Nanobody variants against a bacterial ASCH domain protein

A helix-borne phenylalanine, with glutamates for neighbours, marks this site on a bacterial ASCH domain-containing protein. The structures and binding outcomes described here were all estimated by computation, and none was measured.

The target sequence: MDSKAKNYLERYLATLPQNVREQYRQFDAYHFCADKENADICAELVVKGEKKATAGLVWSYEAEAEPLPEICKLTVITDWNKTPQCIIETTAVEIKSFKDVDSAFALEEGEGDKTLDSWRSEHWKFFSAECEELNKEPSEEMPVVLERFKVVYLGV

The starting nanobody: EVQLVESGGGLVQAGGSLRLSCAASGFTFSDEDMGWYRQAPGKQRVVVASISSSGETRYSNSVKGRFTISRDNAKNTVYLQMNSLKPEDTAVYYCAKKKIIGIGPGRVKPDYWGQGTQVTVSS

Residues were numbered sequentially along each chain, not by an antibody scheme. At the start, the binder's CDR3 loop reached target Phe126 and the stretch around Tyr30, CDR2 met target Met1, and the framework lay against target Glu64.

The first mutant, S54N/I101V, left predicted affinity about level and was set aside. In CDR2, Asn54 still rested on target Met1 but lacked the serine's hydrogen bond to its backbone. In CDR3, Ile101 had only grazed target Glu130, and valine made no lasting contact.

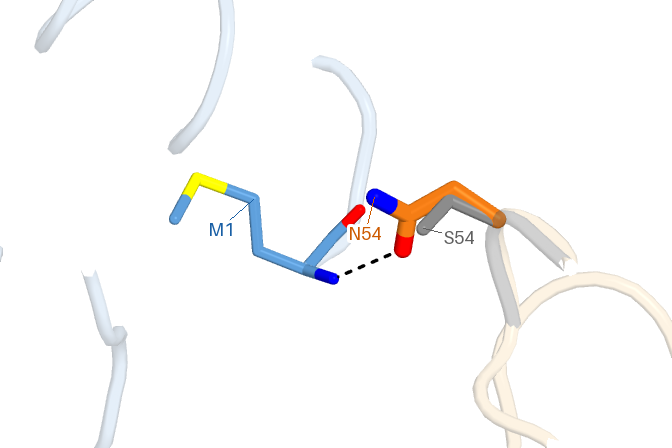
S54N beside target Met1, with the old binder laid onto the new pose, the old side chain gray, the new one orange and the target blue. These views use one predicted model apiece and draw its polar contacts as dashes; a bond that most other predictions lack is treated as absent in the text.

With G102V, the modelled interface deteriorated. This CDR3 glycine had lightly touched target Cys33, Ala34, Phe126 and Glu130. The mutant could not be placed reliably, perhaps because a branched side chain did not fit there.

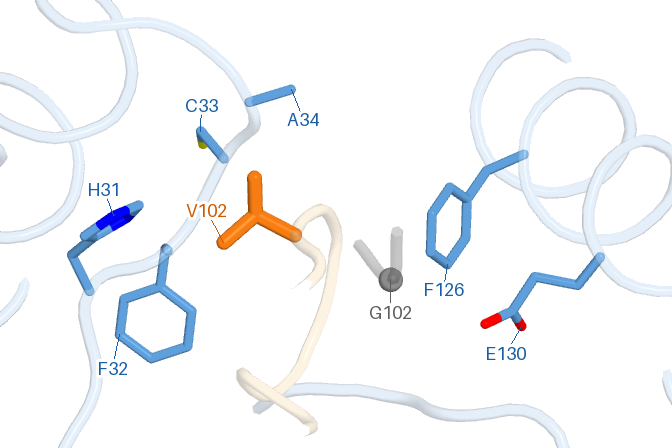
G102V with target Cys33, Ala34, Phe126 and Glu130.

E56M made little difference to predicted affinity and was not kept. Glu56 in CDR2 had hydrogen-bonded to the backbone of target Met1, whereas methionine found no steady partner. Binder Ser53 gained a bond to target Asp2, while binder Arg107 lost its salt bridge to target Glu66.

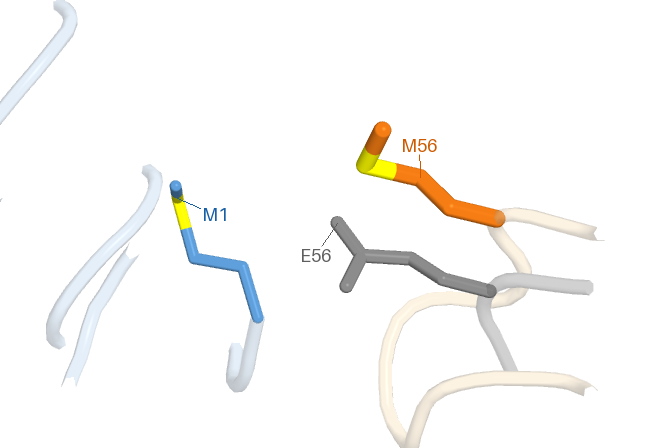
E56M beside target Met1.

P105W also left the modelled interface about as good, and proline stayed. The CDR3 proline had lain against target Tyr30 and Thr54, and the larger tryptophan met Ala55, Gly56 and Phe126 instead, apparently an even trade.

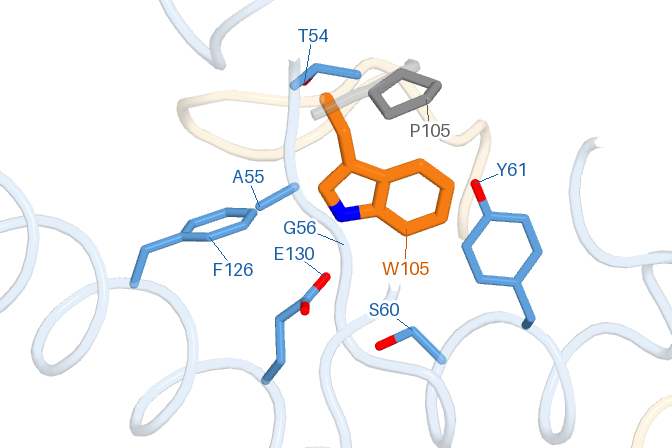
P105W with target Thr54, Ala55, Gly56 and Phe126.

I103S/R107H raised predicted affinity and became the best design so far. In CDR3, Ser103 kept isoleucine's contact with target Phe126 but not His123. His107 gave up the salt bridge to target Glu66 and leaned on Ser60 as well as Tyr61, while binder Lys109 gained a bridge to target Glu130. Neither change could be credited alone.

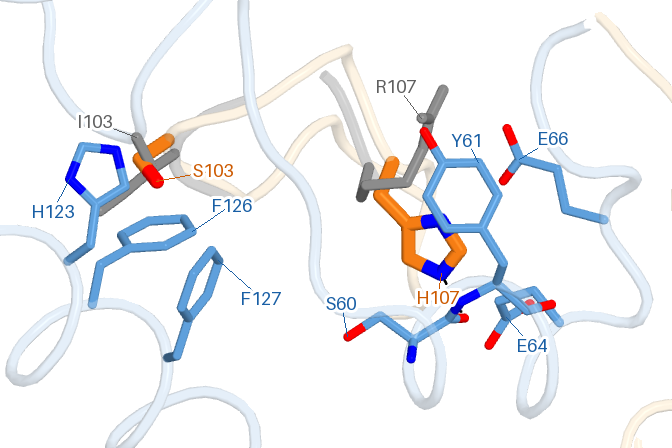
I103S and R107H with target Ser60, Tyr61, Glu66, His123 and Phe126.

On that background, S103R/K109G held predicted affinity steady and was dropped. Arg103 stayed on target Phe126 and took over binder Gly102's backbone hydrogen bond with target Cys33. Removing Lys109 cost CDR3 its salt bridges to target Glu130 and Glu133, with no clear net penalty.

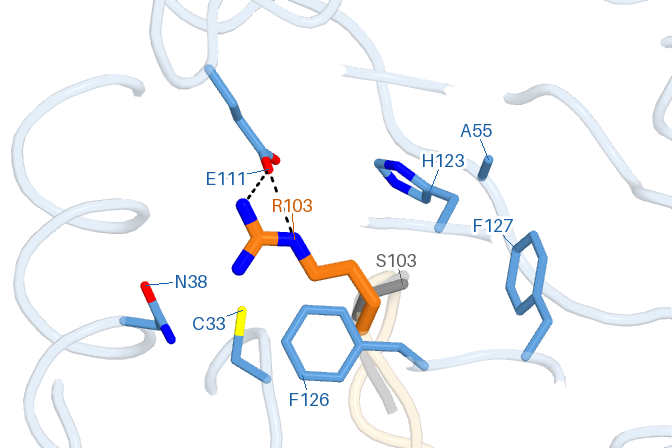
S103R with target Cys33, His123 and Phe126.

Predicted affinity fell with G104Y/K109Q. Tyr104 pressed against target Gly56 and Phe126, where the CDR3 glycine had only skimmed the surface. Neutral Gln109 could not keep the bridges to target Glu130 and Glu133, and binder Glu56 lost its bond to target Met1. Added bulk, lost charge or both may have mattered.

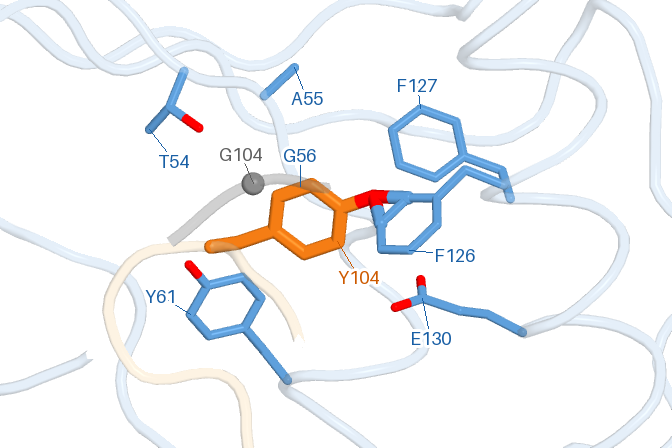
G104Y with target Thr54, Ala55, Gly56 and Phe126.

G102Y made the modelled interface deteriorate sharply. Gly102 had shared a backbone hydrogen bond with target Cys33, and the mutant had no dependable placement. Such a close approach between main chains probably left no space for an aromatic ring.

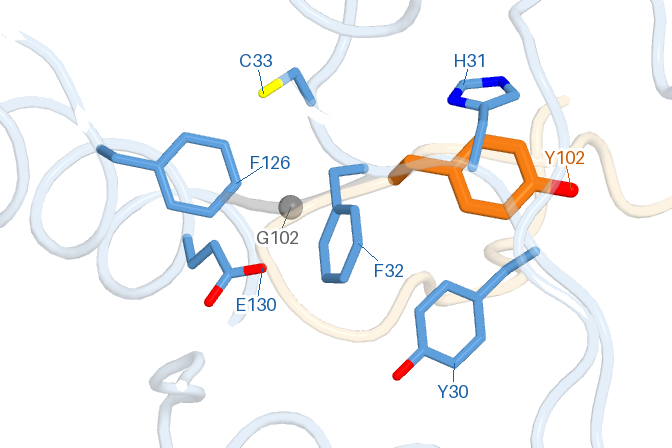
G102Y with target His31, Phe32, Cys33 and Phe126.

S103R/G104I brought a large fall in predicted affinity. Binder Ser103 had rested on target Phe126, with binder Gly104 near target Cys33 and Ala55, but the mutant's position was uncertain. Since Arg103 had been tolerated in another pairing, isoleucine was the likelier cause, though it was not tested alone.

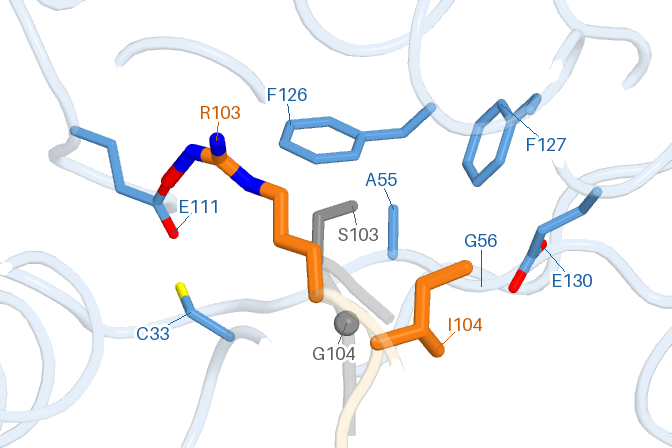
S103R and G104I with target Cys33, Ala55 and Phe126.

With D31R/R58N, the modelled interface deteriorated. In CDR1, Asp31 had grazed target Lys82, and arginine hydrogen-bonded to both Asn81 and Lys82. In CDR2, Asn58 exchanged arginine's packing on target Glu66 and Pro67 for a bond to the Ala65 backbone. These contacts did not explain the decline.

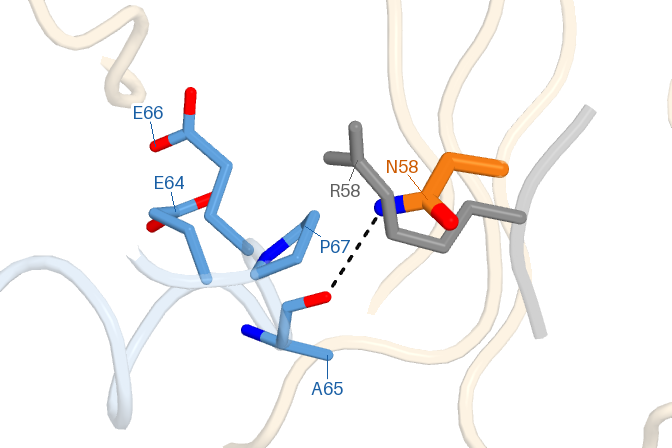
R58N with target Ala65, Glu66 and Pro67.

R58G improved the modelled interface and was carried forward. Glycine gave up the packing on target Glu66 and Pro67, and the nanobody shifted. Binder Ser54 and Glu56 lost their bonds to target Met1, but CDR1 engaged: Ser30 bonded to target Lys6, and Asp31 formed a salt bridge with Lys6 and a backbone bond with Met1. Removing the long side chain may have allowed this new seating.

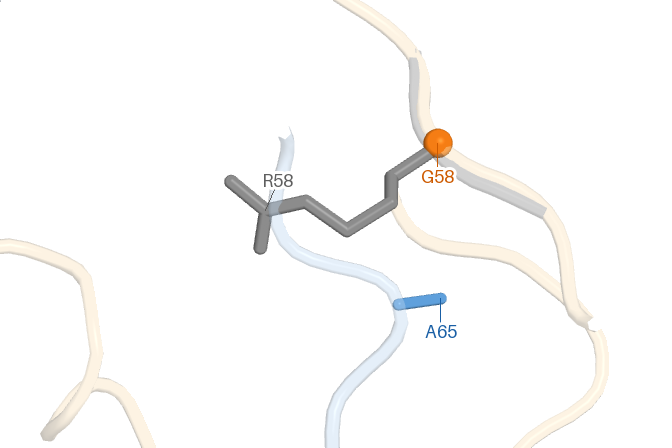
R58G beside target Ala65, with the old binder laid onto the new pose.

Adding G106R raised predicted affinity, making this the best design so far. The CDR3 glycine had only brushed target Ser60 and Tyr61. Arginine lay along target Tyr30 and formed salt bridges with Asp28 and Glu66, so its reach and positive charge seemed well suited to this acidic patch.

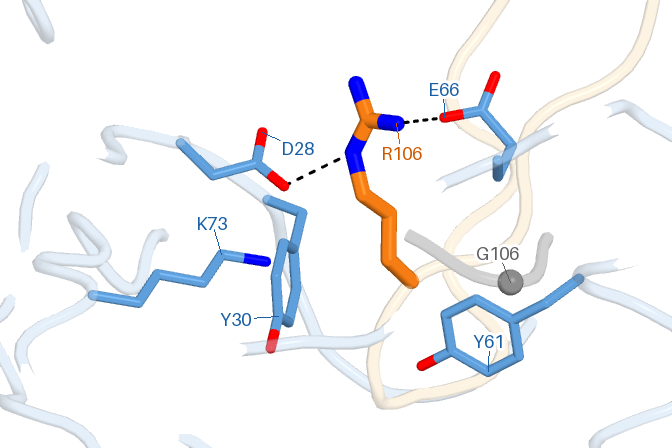
G106R with target Asp28, Tyr30 and Glu66.

D31W lowered predicted affinity. Tryptophan preserved the CDR1 backbone bond with target Met1 and lay against Lys6, but could not pair with the lysine's charge as aspartate had. Binder Gly102 also lost its backbone bond to target Ala34, so the cost may not have been purely local.

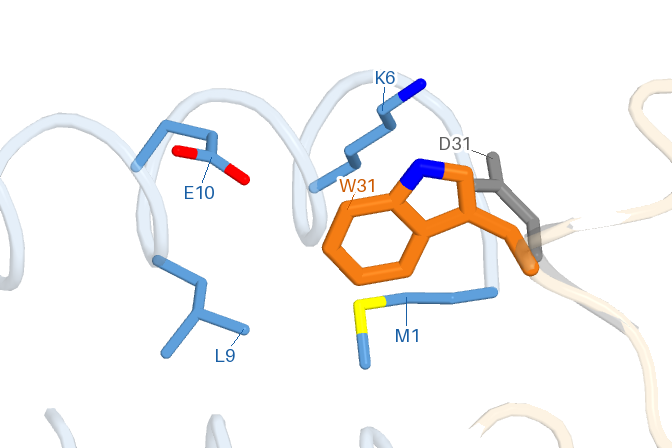
D31W with target Met1 and Lys6, the old binder laid onto the new pose.

The modelled interface deteriorated with G104L/K109G. Leucine, like glycine, only skimmed target Thr54 and Ala55. The bridge from binder Lys109 to target Glu133 disappeared, as did the bond from binder Gly102 to target Ala34, although binder Lys98 gained a bridge to target Glu64. Every mutant with bulk at 104 had fared worse, but always alongside another change.

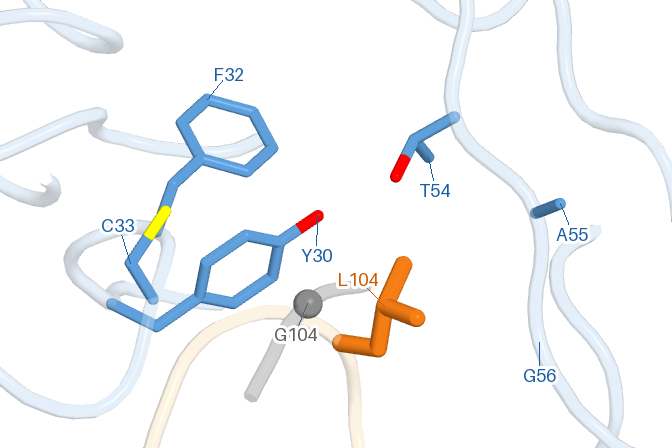
G104L with target Tyr30, Thr54, Ala55 and Gly56.

For I100W/P105I, predicted affinity fell. In CDR3, Trp100 kept the contact with target Tyr30 and added His31. Ile105 retained proline's packing on target Thr54, Ala55 and Gly56 and reached Tyr61, but lost a backbone hydrogen bond to Tyr30. The extra hydrophobic contact may have come at the expense of loop shape.

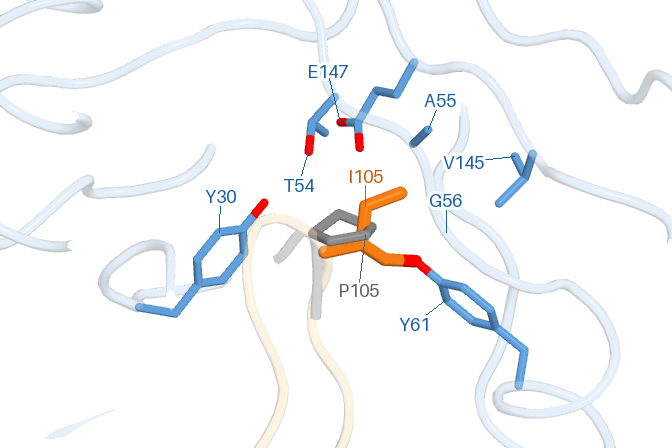
P105I with target Tyr30, Thr54, Ala55, Gly56 and Tyr61.

G102S left predicted affinity essentially unchanged, so glycine remained. Serine kept the backbone bond with target Ala34, lost the one with Cys33 and hydrogen-bonded to the His31 backbone. Taken with the earlier valine and tyrosine, this suggested room for only a small residue.

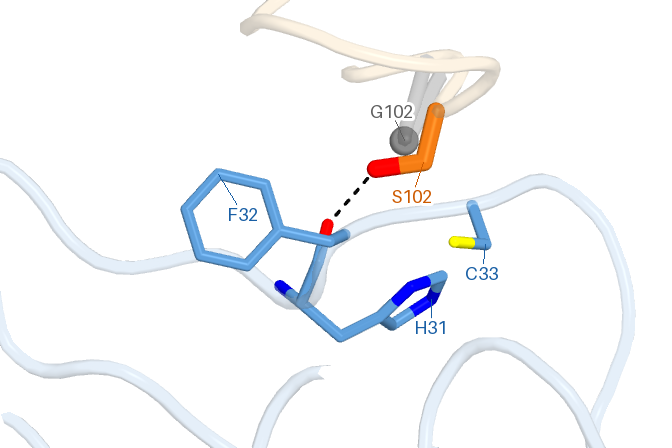
G102S with target His31, Phe32 and Cys33.

V108L caused the modelled interface to deteriorate. The CDR3 valine had sat against target Glu66, which leucine hardly touched, and binder Gly102 lost its bond to target Ala34. The shorter, branched valine may have held the loop in better register.

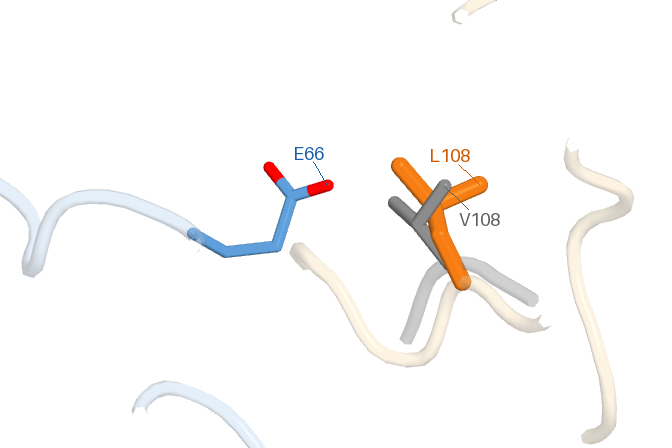
V108L beside target Glu66.

With E56R/H107R, predicted affinity rose, and both changes were kept. In CDR2, Arg56 retained contacts with target Gln26 and Pro67 and added a salt bridge to Asp28 and a bond to the Leu68 backbone, despite the like charge of target Lys73 nearby. In CDR3, His107 had only grazed target Glu130, whereas the restored arginine bridged to Glu130 and Glu133 and rested on Ser60. Both changes put positive charge beside acidic residues, but their shares could not be separated.

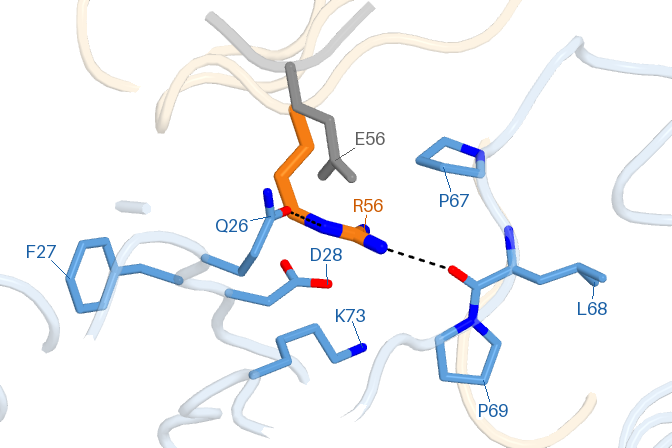
E56R with target Gln26, Asp28, Pro67, Leu68 and Lys73.

That mutant was the best overall, with a confidently modelled interface and predicted affinity far above the start. It carried E56R/R58G/I103S/G106R, position 107 having returned to arginine.

Its sequence: EVQLVESGGGLVQAGGSLRLSCAASGFTFSDEDMGWYRQAPGKQRVVVASISSSGRTGYSNSVKGRFTISRDNAKNTVYLQMNSLKPEDTAVYYCAKKKIIGSGPRRVKPDYWGQGTQVTVSS

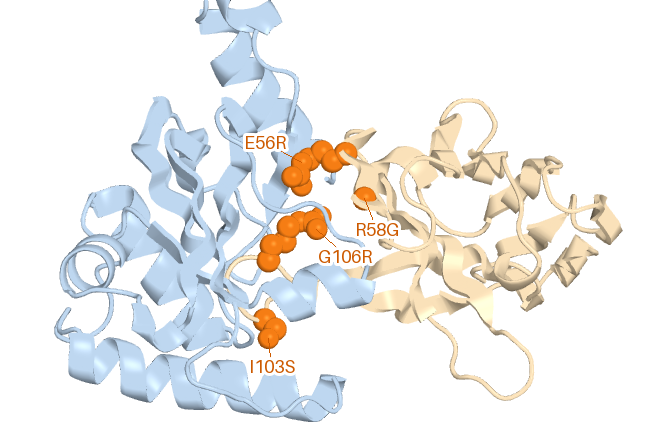
The whole final complex, with the target pale blue, the binder pale orange and side chains that differ from the start as orange spheres.

The predictions favored a binder that met this target's acidic residues with long, positive side chains: Arg56 and Arg106 at target Asp28, Arg106 also at target Glu66, and Arg107 and Lys109 along the target helix bearing Glu130 and Glu133. At binder position 31 they favored aspartate, facing target Lys6. Glycine did best at binder position 58, while framework Tyr37 and Val47 held the region around target Glu64.

They also favored a compact centre for CDR3, with Gly102 and Gly104 bonding to the backbone of target Ala34 and Cys33, Ser103 against target Phe126, and binder Ile100, Pro105 and Val108 supplying modest hydrophobic packing. The changes to avoid were bulky residues at 102 and probably 104, tryptophan at 31, leucine at 108, and enlarging 100 and 105 together.